The target is a bacterial phasin domain-containing protein. Its site is a helical surface where hydrophobic side chains lie among glutamines, several acidic residues, a lysine and an arginine.

Target sequence: MKDWTSSRERYLREPVSNRLGELAANLARIKSFSRNDLNCDAVASLIEESKFFIEWTAMDAGIDRAAELVEMQVQLARWQLSWKSISADYSQRMKVAEQAKAWSDIVLEMSGLLSEPVPRHSRG

Starting binder, a nanobody (VHH): QLQLVESGGGLVQAGGSMRLSCAASGTLDIGTMGWHRQAPGKQRELVAKIYSRYPTYDDSVKGRFTISRDNTKNTVYLQMNSLKVEDTAVYYCAADPFFDLSETYWGQGTQVTVSS

In silico complex, binder last:
């Protein structure tokens, strides 16, 4: 059984932009791995990890972004509860993949990592 | 438990503009809404979809069509500019409920005819 304590500590040391980038990457992996039903266990792990990433970051993202992230978190939880049946049904699995891709793009936009920054001194 | 009602179709000259509307009613929370079209003898194809404030477009309509959504009214709009004869089709509104992966809901369709 995975202990999330060490993962949480490492994740929280990152700026919010990087934390959102990691969440976006996980959502993209959910999309990619959901195309193959042999990845059922891997996708279940990514869903669980994505729920934790949202839990650990939502309060630091500002109220509007937090509301969108929590809505995603609720859906991820519902997927987790029914994942065996969802992953076995091609049509439902493809809907998960499509939704995860959309969420990945949204979260990446939230992160600001795709924006071309104005050069300035950075803070650590 | 979701009803979709399209409006706004009709006949328009090539180069013209038209706006489609689709109002959703029912008890389901709606995640993604969008528009598909079906030309005579062709399969139904995605035109545009929107999740929250985030639109996605088929390449054939980028720059000409704009999808938007009024979440307070559960209504999606498709603004179609620079219309071409190739855009002639029946346009169908589609909605995916947020928590129900087993169903996509469809409207009745509205005819758009672009005359040369």

All structures and all effects on binding are computed, not measured. Numbering is sequential along each chain and follows no antibody scheme. At the start, the binder's CDR2 loop meets target Glu68 and the stretch from Glu98 to Ile106, while CDR3 surrounds target Lys95 and reaches Val74, Gln75 and Arg78.

## Design 1: Tyr51Ile and Leu101Met

In CDR2, Tyr51 lies against target Gln99, Trp103 and Ile106 and hydrogen-bonds to Trp103. In CDR3, Leu101 rests on target Ile86, Gln92 and Lys95. Changing them to isoleucine and methionine is predicted to diminish binding. The binder shifts: Ile51 leaves target Trp103 and Ile106, Met101 trades target Ile86 for Val96, and binder Tyr54 loses its hydrogen bond to target Glu68. The missing ring may matter, but neither change is tested alone.

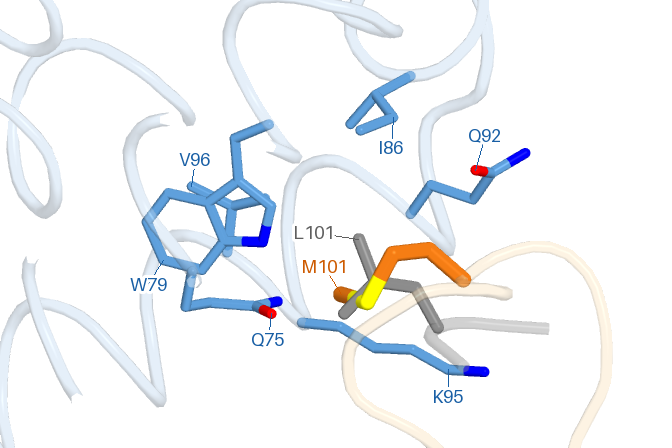
Leu101Met near target Ile86, Lys95 and Val96, with the old side chain gray, the new one orange and target residues blue. Here and below, any dashes link polar atoms that lie close in one sampled model; a bond that most other predictions lack is treated as absent in the text.

## Design 2: Leu101Trp

Tryptophan replaces the leucine that sits on target Ile86, Gln92 and Lys95. The predicted effect is strongly negative. No reliable pose emerges, perhaps because the rigid indole cannot fit the leucine's space.

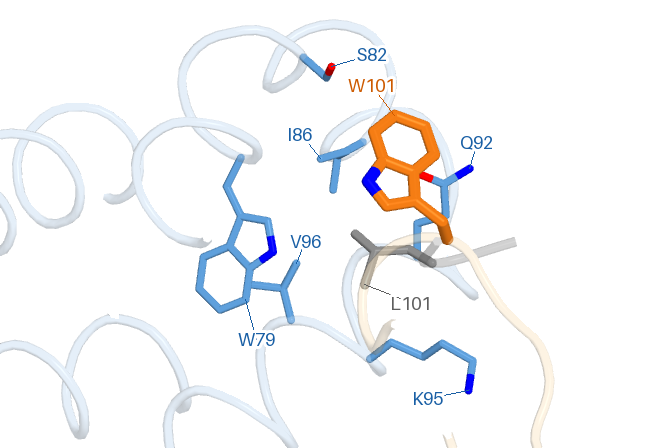
Leu101Trp among target Trp79, Ile86, Gln92 and Lys95.

## Design 3: Tyr54Met and Phe99Thr

Tyr54 in CDR2 hydrogen-bonds to target Glu68 and touches Ile106, while Phe99 in CDR3 covers target Val74 and Arg78. Replacing both rings is predicted to diminish binding sharply. The binder cannot be placed with confidence, plausibly because two loops lose contact surface at once.

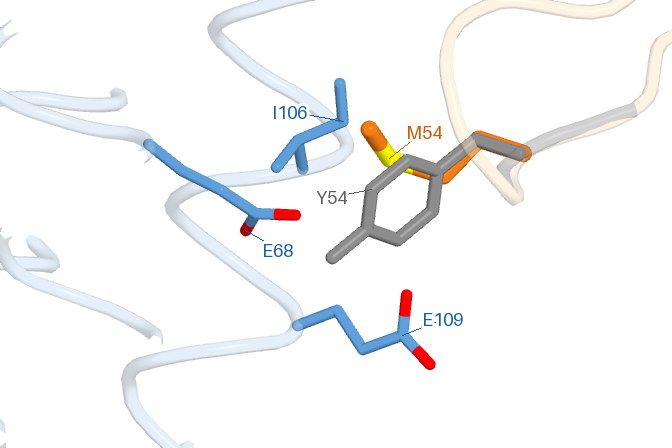
Tyr54Met, laid onto the earlier pose, beside target Glu68, Ile106 and Glu109.

## Design 4: Asp96Tyr

Asp96 in CDR3 forms a salt bridge with target Lys95. With tyrosine there, the predicted effect is negative. The pose is uncertain, but a neutral ring cannot supply the charge pairing, which likely explains the loss.

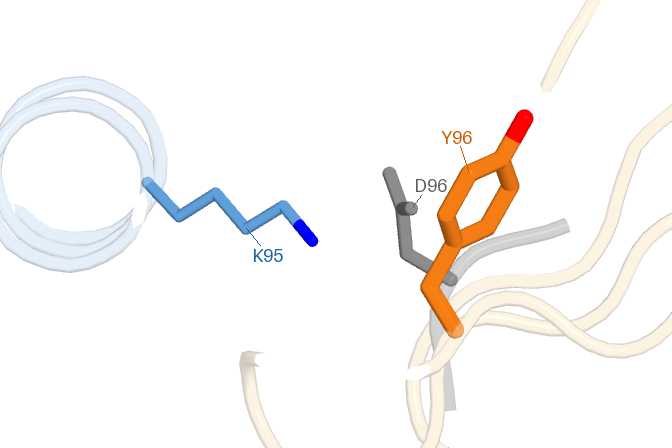
Asp96Tyr beside target Lys95.

## Design 5: Lys49Val and Leu101Phe

Valine replaces Lys49, the CDR2 salt-bridge partner of target Glu98, and phenylalanine replaces Leu101 beside target Ile86. Predicted binding diminishes greatly, and no dependable pose remains. The lost charge, the added bulk or both could be responsible.

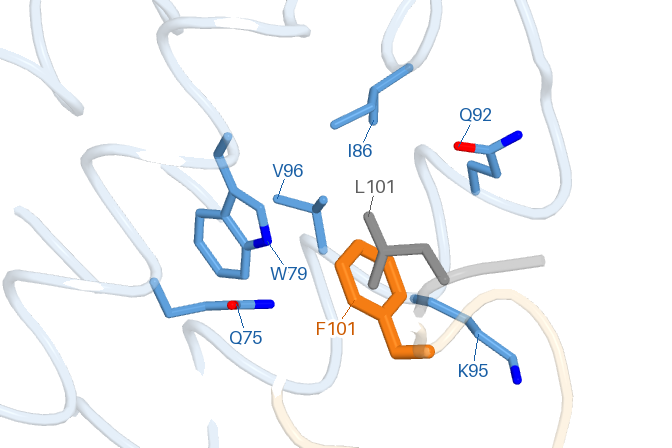
Leu101Phe among target Trp79, Ile86, Gln92 and Lys95.

## Design 6: Tyr51Arg and Leu101Arg

Arginines replace binder Tyr51, on target Trp103, and binder Leu101, on target Ile86. The pair has a large negative effect on predicted binding. The contacts are unresolved, though charged groups probably suit these partly hydrophobic patches poorly.

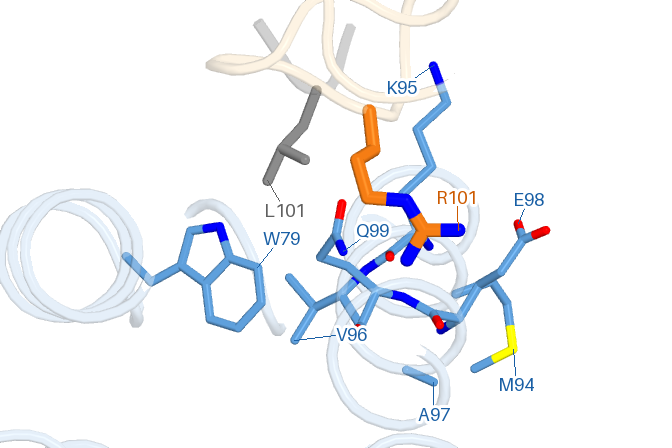
Leu101Arg, laid onto the earlier pose, near target Trp79, Lys95 and Val96.

## Design 7: Glu103Lys

Lysine replaces Glu103 in CDR3, whose backbone hydrogen-bonds to target Lys95. This charge reversal is predicted to boost binding and is carried forward.

Lys103 only grazes target Lys95. Elsewhere, binder Asp29 gains a salt bridge with target Arg78, binder Phe98 exchanges its backbone bond to target Gln75 for packing against Gln99 and Trp103, and binder Phe99 leaves target Val74 and Arg78. Local contacts do not explain the gain; a more positive binder may suit this acidic site.

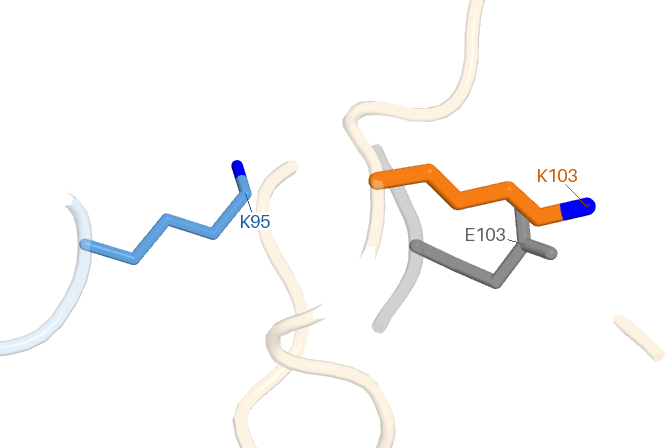
Glu103Lys beside target Lys95.

## Design 8: Tyr54Glu

In the best design so far, binder Tyr54 touches target Glu68 and Ile106, with a hydrogen bond to Glu68. Glutamate here is predicted to diminish binding. It lies near target Asp105, and binder Tyr51 loses target Ile106, although CDR3 regains contacts with target Gln75, Arg78 and Lys95. In this setting, repulsion and lost packing seem to outweigh those gains.

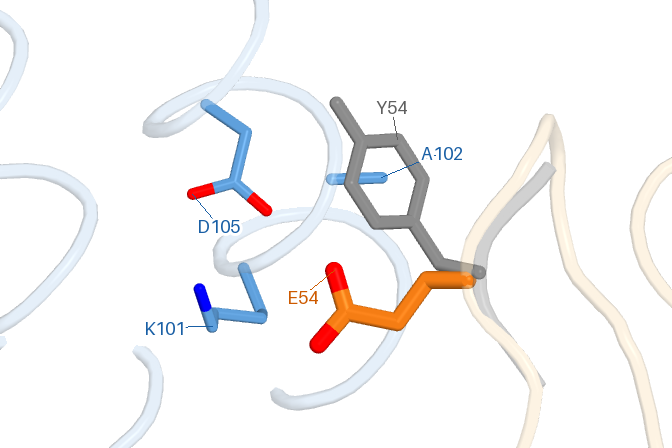
Tyr54Glu near target Ala102 and Asp105, with the old binder laid onto the new pose.

## Design 9: Tyr54Arg

The same tyrosine, bonded to target Glu68, becomes arginine. The predicted effect is negative. Arg54 keeps contact with target Ile106 and pairs with Glu109, but binder Arg53 loses its salt bridge to target Glu68, which now hydrogen-bonds to binder Ser52. The new bridge may displace a more useful one.

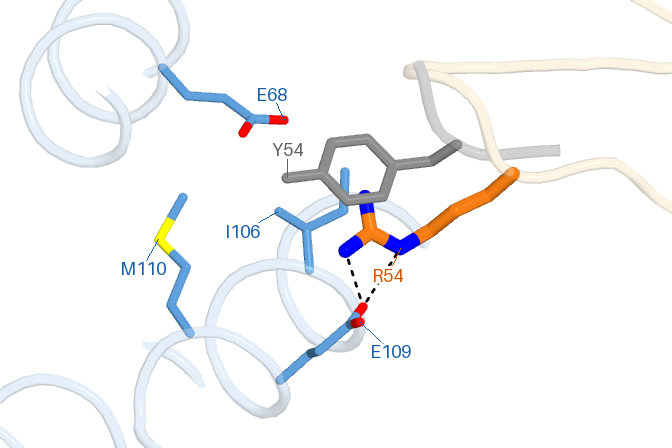
Tyr54Arg beside target Glu68, Ile106 and Glu109.

## Design 10: Tyr54Glu, Phe98Leu and Phe99Tyr

Binder Tyr54 contacts target Glu68 and Ile106, binder Phe98 lies on target Gln75, Gln99 and Trp103, and binder Phe99 has no stable partner. Together, the three changes are predicted to boost binding, and all are kept.

The pose shifts. Glu54 rests on target Ala102 and Ile106 despite nearby Asp105 and Glu109. Leu98 bonds through its backbone to target Gln75, and Tyr99 lies against target Gln75 and Arg78. Binder Thr32 and Lys49 gain contacts with target Glu98, while binder Asp29 loses its bridge. Since Tyr54Glu alone is unfavorable, the CDR3 pair appears to make the difference, perhaps by reseating the binder.

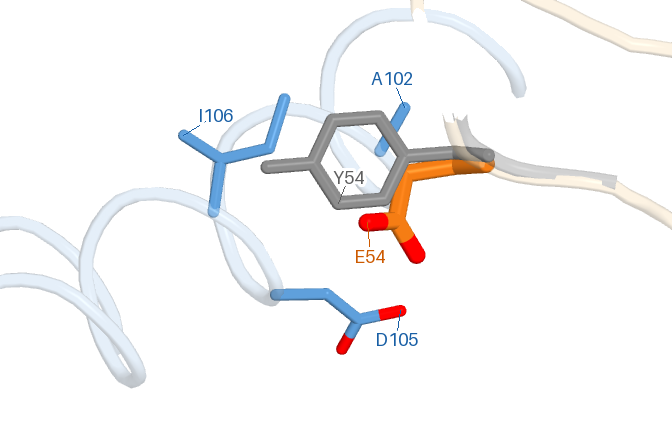
Tyr54Glu near target Ala102, Asp105 and Ile106, with the old binder laid onto the new pose.

## Design 11: Ser52Lys, Glu54Tyr and Tyr99Phe

Lysine replaces Ser52, which only brushes target Ile106. Binder Glu54, on target Ala102 and Ile106, and binder Tyr99, on target Gln75 and Arg78, revert to their starting residues. Predicted binding diminishes. Lys52 pairs with target Glu71, Tyr54 bonds to target Glu109, and Phe99 covers target Val74 and Arg78. However, binder Thr32 and Lys49 lose their recently gained contacts with target Glu98, which may cost more.

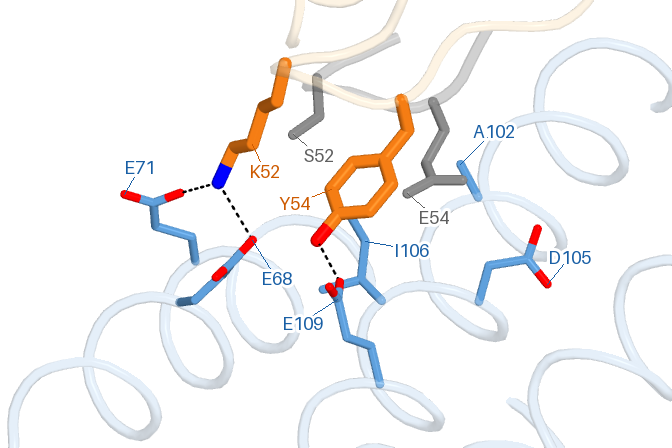
Glu54Tyr and Ser52Lys near target Glu71, Ile106 and Glu109.

## Design 12: Ser52Val

Binder Ser52, at the edge of target Ile106, becomes valine. The predicted effect is strongly negative, leaving no trustworthy pose. Serine's scant contact does not explain this; a β-branched side chain may distort CDR2.

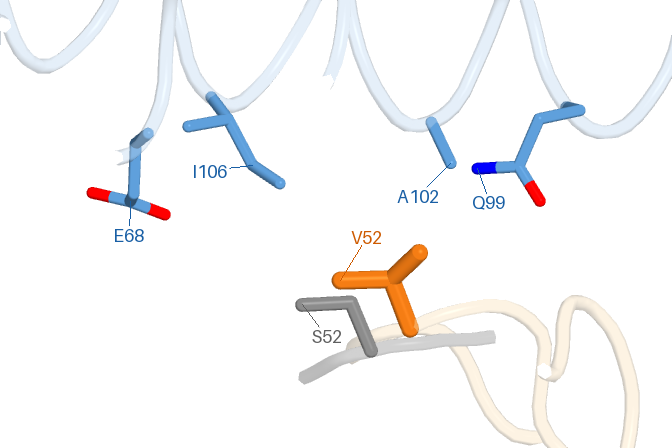
Ser52Val near target Glu68, Ala102 and Ile106.

## Design 13: Lys49His

Histidine replaces binder Lys49, which lies against target Glu98 and forms a salt bridge with it. Predicted binding is essentially unchanged, so lysine stays. His49 touches and hydrogen-bonds to the same glutamate, while binder Thr32 loses hold of it. A polar partner apparently can stand in for the salt bridge.

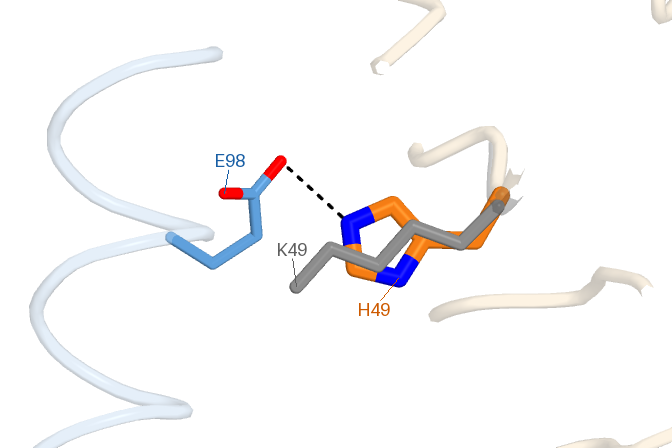
Lys49His beside target Glu98.

## Design 14: Tyr51Phe and Ser52Lys

Binder Tyr51 sits on target Gln99, Ala102 and Trp103, with a hydrogen bond to Trp103, and binder Ser52 hardly reaches target Ile106. The predicted effect of changing both is positive, making this the best design so far.

Phe51 retains the ring's packing without the hydrogen bond, suggesting that the hydroxyl is dispensable. Lys52 lies along target Ile106 and forms a salt bridge with Glu71, a good match for a flexible hydrocarbon chain with a charged tip. That bridge also appears in design 11, so it guarantees no gain, and neither change can take sole credit.

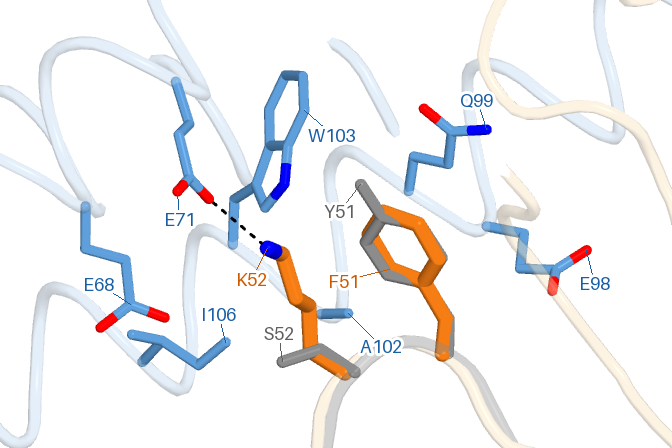
Tyr51Phe and Ser52Lys beside target Glu71, Gln99, Trp103 and Ile106.

## Design 15: Leu28Val, Thr32Tyr and Glu54Tyr

In CDR1, Leu28 has no lasting target contact, while Thr32 touches and hydrogen-bonds to target Glu98. Binder Glu54 rests on target Ala102 and Ile106. The combination is predicted to diminish binding. Val28 stays unengaged, Tyr32 keeps the packing without the bond, and Tyr54 touches only target Ile106. Binder Phe51 moves from target Trp103 to Ile106, which binder Lys52 and Arg53 both leave. The larger rings may unsettle the fit of CDR2.

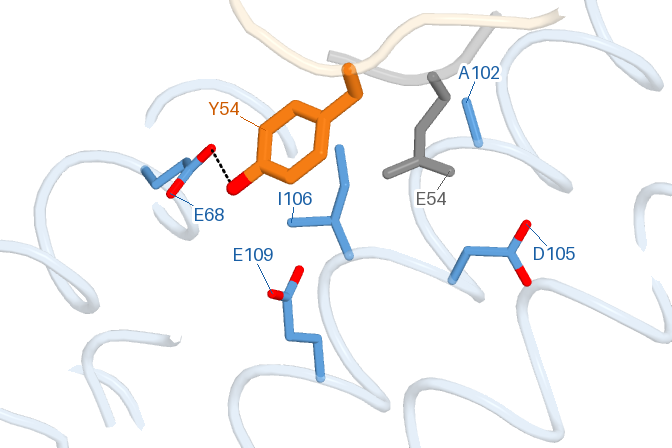
Glu54Tyr near target Ala102, Asp105, Ile106 and Glu109.

## Design 16: Leu98Tyr and Tyr99Gly

Tyrosine replaces binder Leu98, whose backbone bonds to target Gln75, and glycine replaces binder Tyr99, which covers target Gln75 and Arg78. Binding is predicted to diminish steeply. The pose cannot be established; glycine removes the ring at 99 and may loosen the loop, while the bulkier residue at 98 could also interfere.

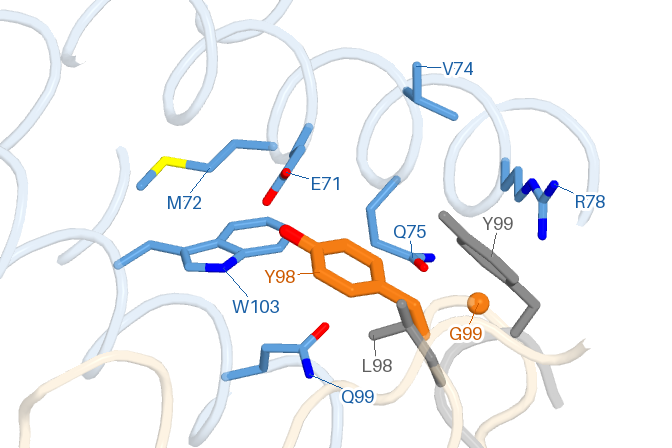
Leu98Tyr and Tyr99Gly near target Val74, Gln75, Arg78 and Trp103.

## Design 17: Lys49Glu, Phe51Lys and Lys52Arg

Binder Lys49 and Lys52 pair with target Glu98 and Glu71, respectively, and binder Phe51 lies on target Gln99, Ala102 and Trp103. Changing all three has a strongly negative predicted effect. No convincing pose results. An acid facing target Glu98 and a charge in place of the ring are both plausible causes.

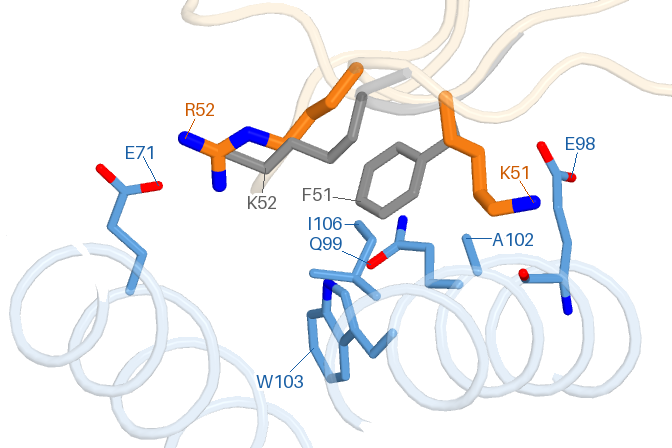
Phe51Lys and Lys52Arg, laid onto the earlier pose, near target Glu71, Trp103 and Ile106.

## Design 18: Asp96Glu

Binder Asp96 forms its salt bridge with target Lys95 close to target Glu98. Glutamate keeps the charge and adds one methylene. The change is predicted to diminish binding greatly, and the binder's placement becomes uncertain. Together with Asp96Tyr, this suggests that the position needs a short side chain as well as a negative one.

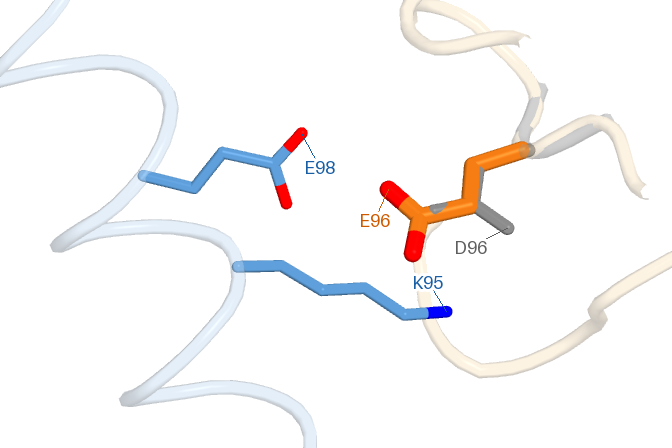
Asp96Glu, laid onto the earlier pose, beside target Lys95 and Glu98.

## Design 19: Leu28Val, Glu54Tyr and Tyr99Phe

Binder Leu28 makes no steady contact, Glu54 touches target Ala102 and Ile106, and binder Tyr99 touches target Gln75 and Arg78. The predicted effect of these changes is negative. Val28 remains unengaged, Tyr54 lies along target Asp105, Ile106 and Glu109 with a hydrogen bond to Glu109, and Phe99 adds target Val74. These reasonable-looking contacts do not explain the result.

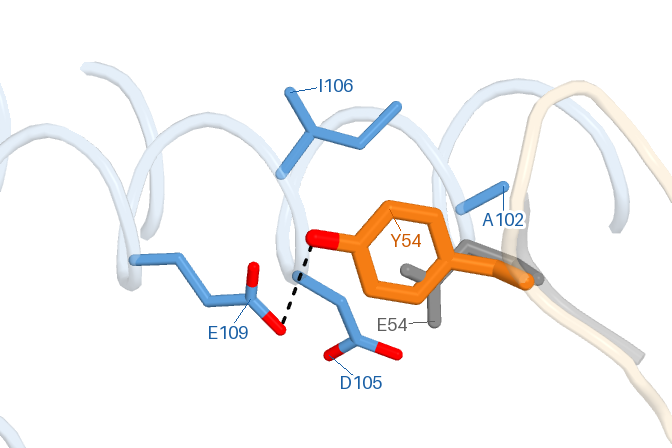
Glu54Tyr beside target Asp105, Ile106 and Glu109.

## The best design

Design 14 is the best overall, with a confidently modelled interface and much better predicted binding than the start. It carries Tyr51Phe, Ser52Lys, Tyr54Glu, Phe98Leu, Phe99Tyr and Glu103Lys.

Final sequence: QLQLVESGGGLVQAGGSMRLSCAASGTLDIGTMGWHRQAPGKQRELVAKIFKREPTYDDSVKGRFTISRDNTKNTVYLQMNSLKVEDTAVYYCAADPLYDLSKTYWGQGTQVTVSS

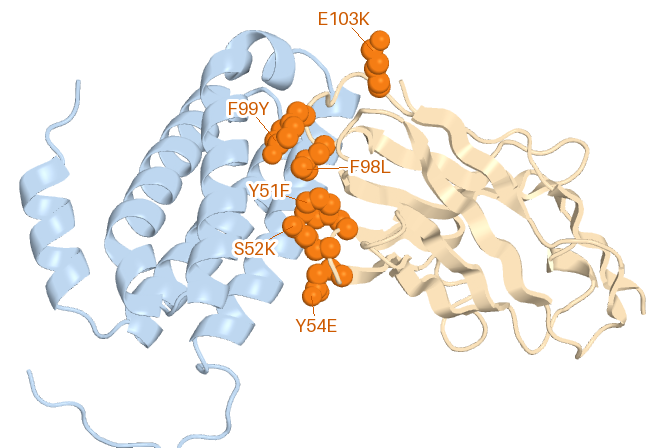
The whole final complex, with the target pale blue, the binder pale orange and side chains that differ from the start as orange spheres.

## What this target wants

In CDR2, the predictions favor an aromatic ring at 51 against target Gln99, Ala102 and Trp103, flanked by partners for the target's acids. Binder Lys49, Lys52 and Arg53 meet target Glu98, Glu71 and Glu68, respectively. Histidine serves about as well at 49, and Thr32 in CDR1 adds a hydrogen bond to target Glu98.

In CDR3, they favor a short acid at 96 for target Lys95, which binder residues 101, 103 and 104 also hold through hydrogen bonds. Leucine suits 101 beside target Ile86, and lysine is preferred to glutamate at 103. Binder Leu98 and Tyr99, near target Gln75 and Arg78, are favored as a set with binder Glu54. That glutamate is unfavorable alone, yet every later combination restoring tyrosine fares worse.

The predictions argue against larger residues at 96, tryptophan at 101 and valine at 52. Evidence from combined changes also cautions against losing the rings at 51 or 99, other replacements of Leu101, and valine or glutamate at 49. A new salt bridge or hydrogen bond is best judged alongside whatever it displaces elsewhere in the interface.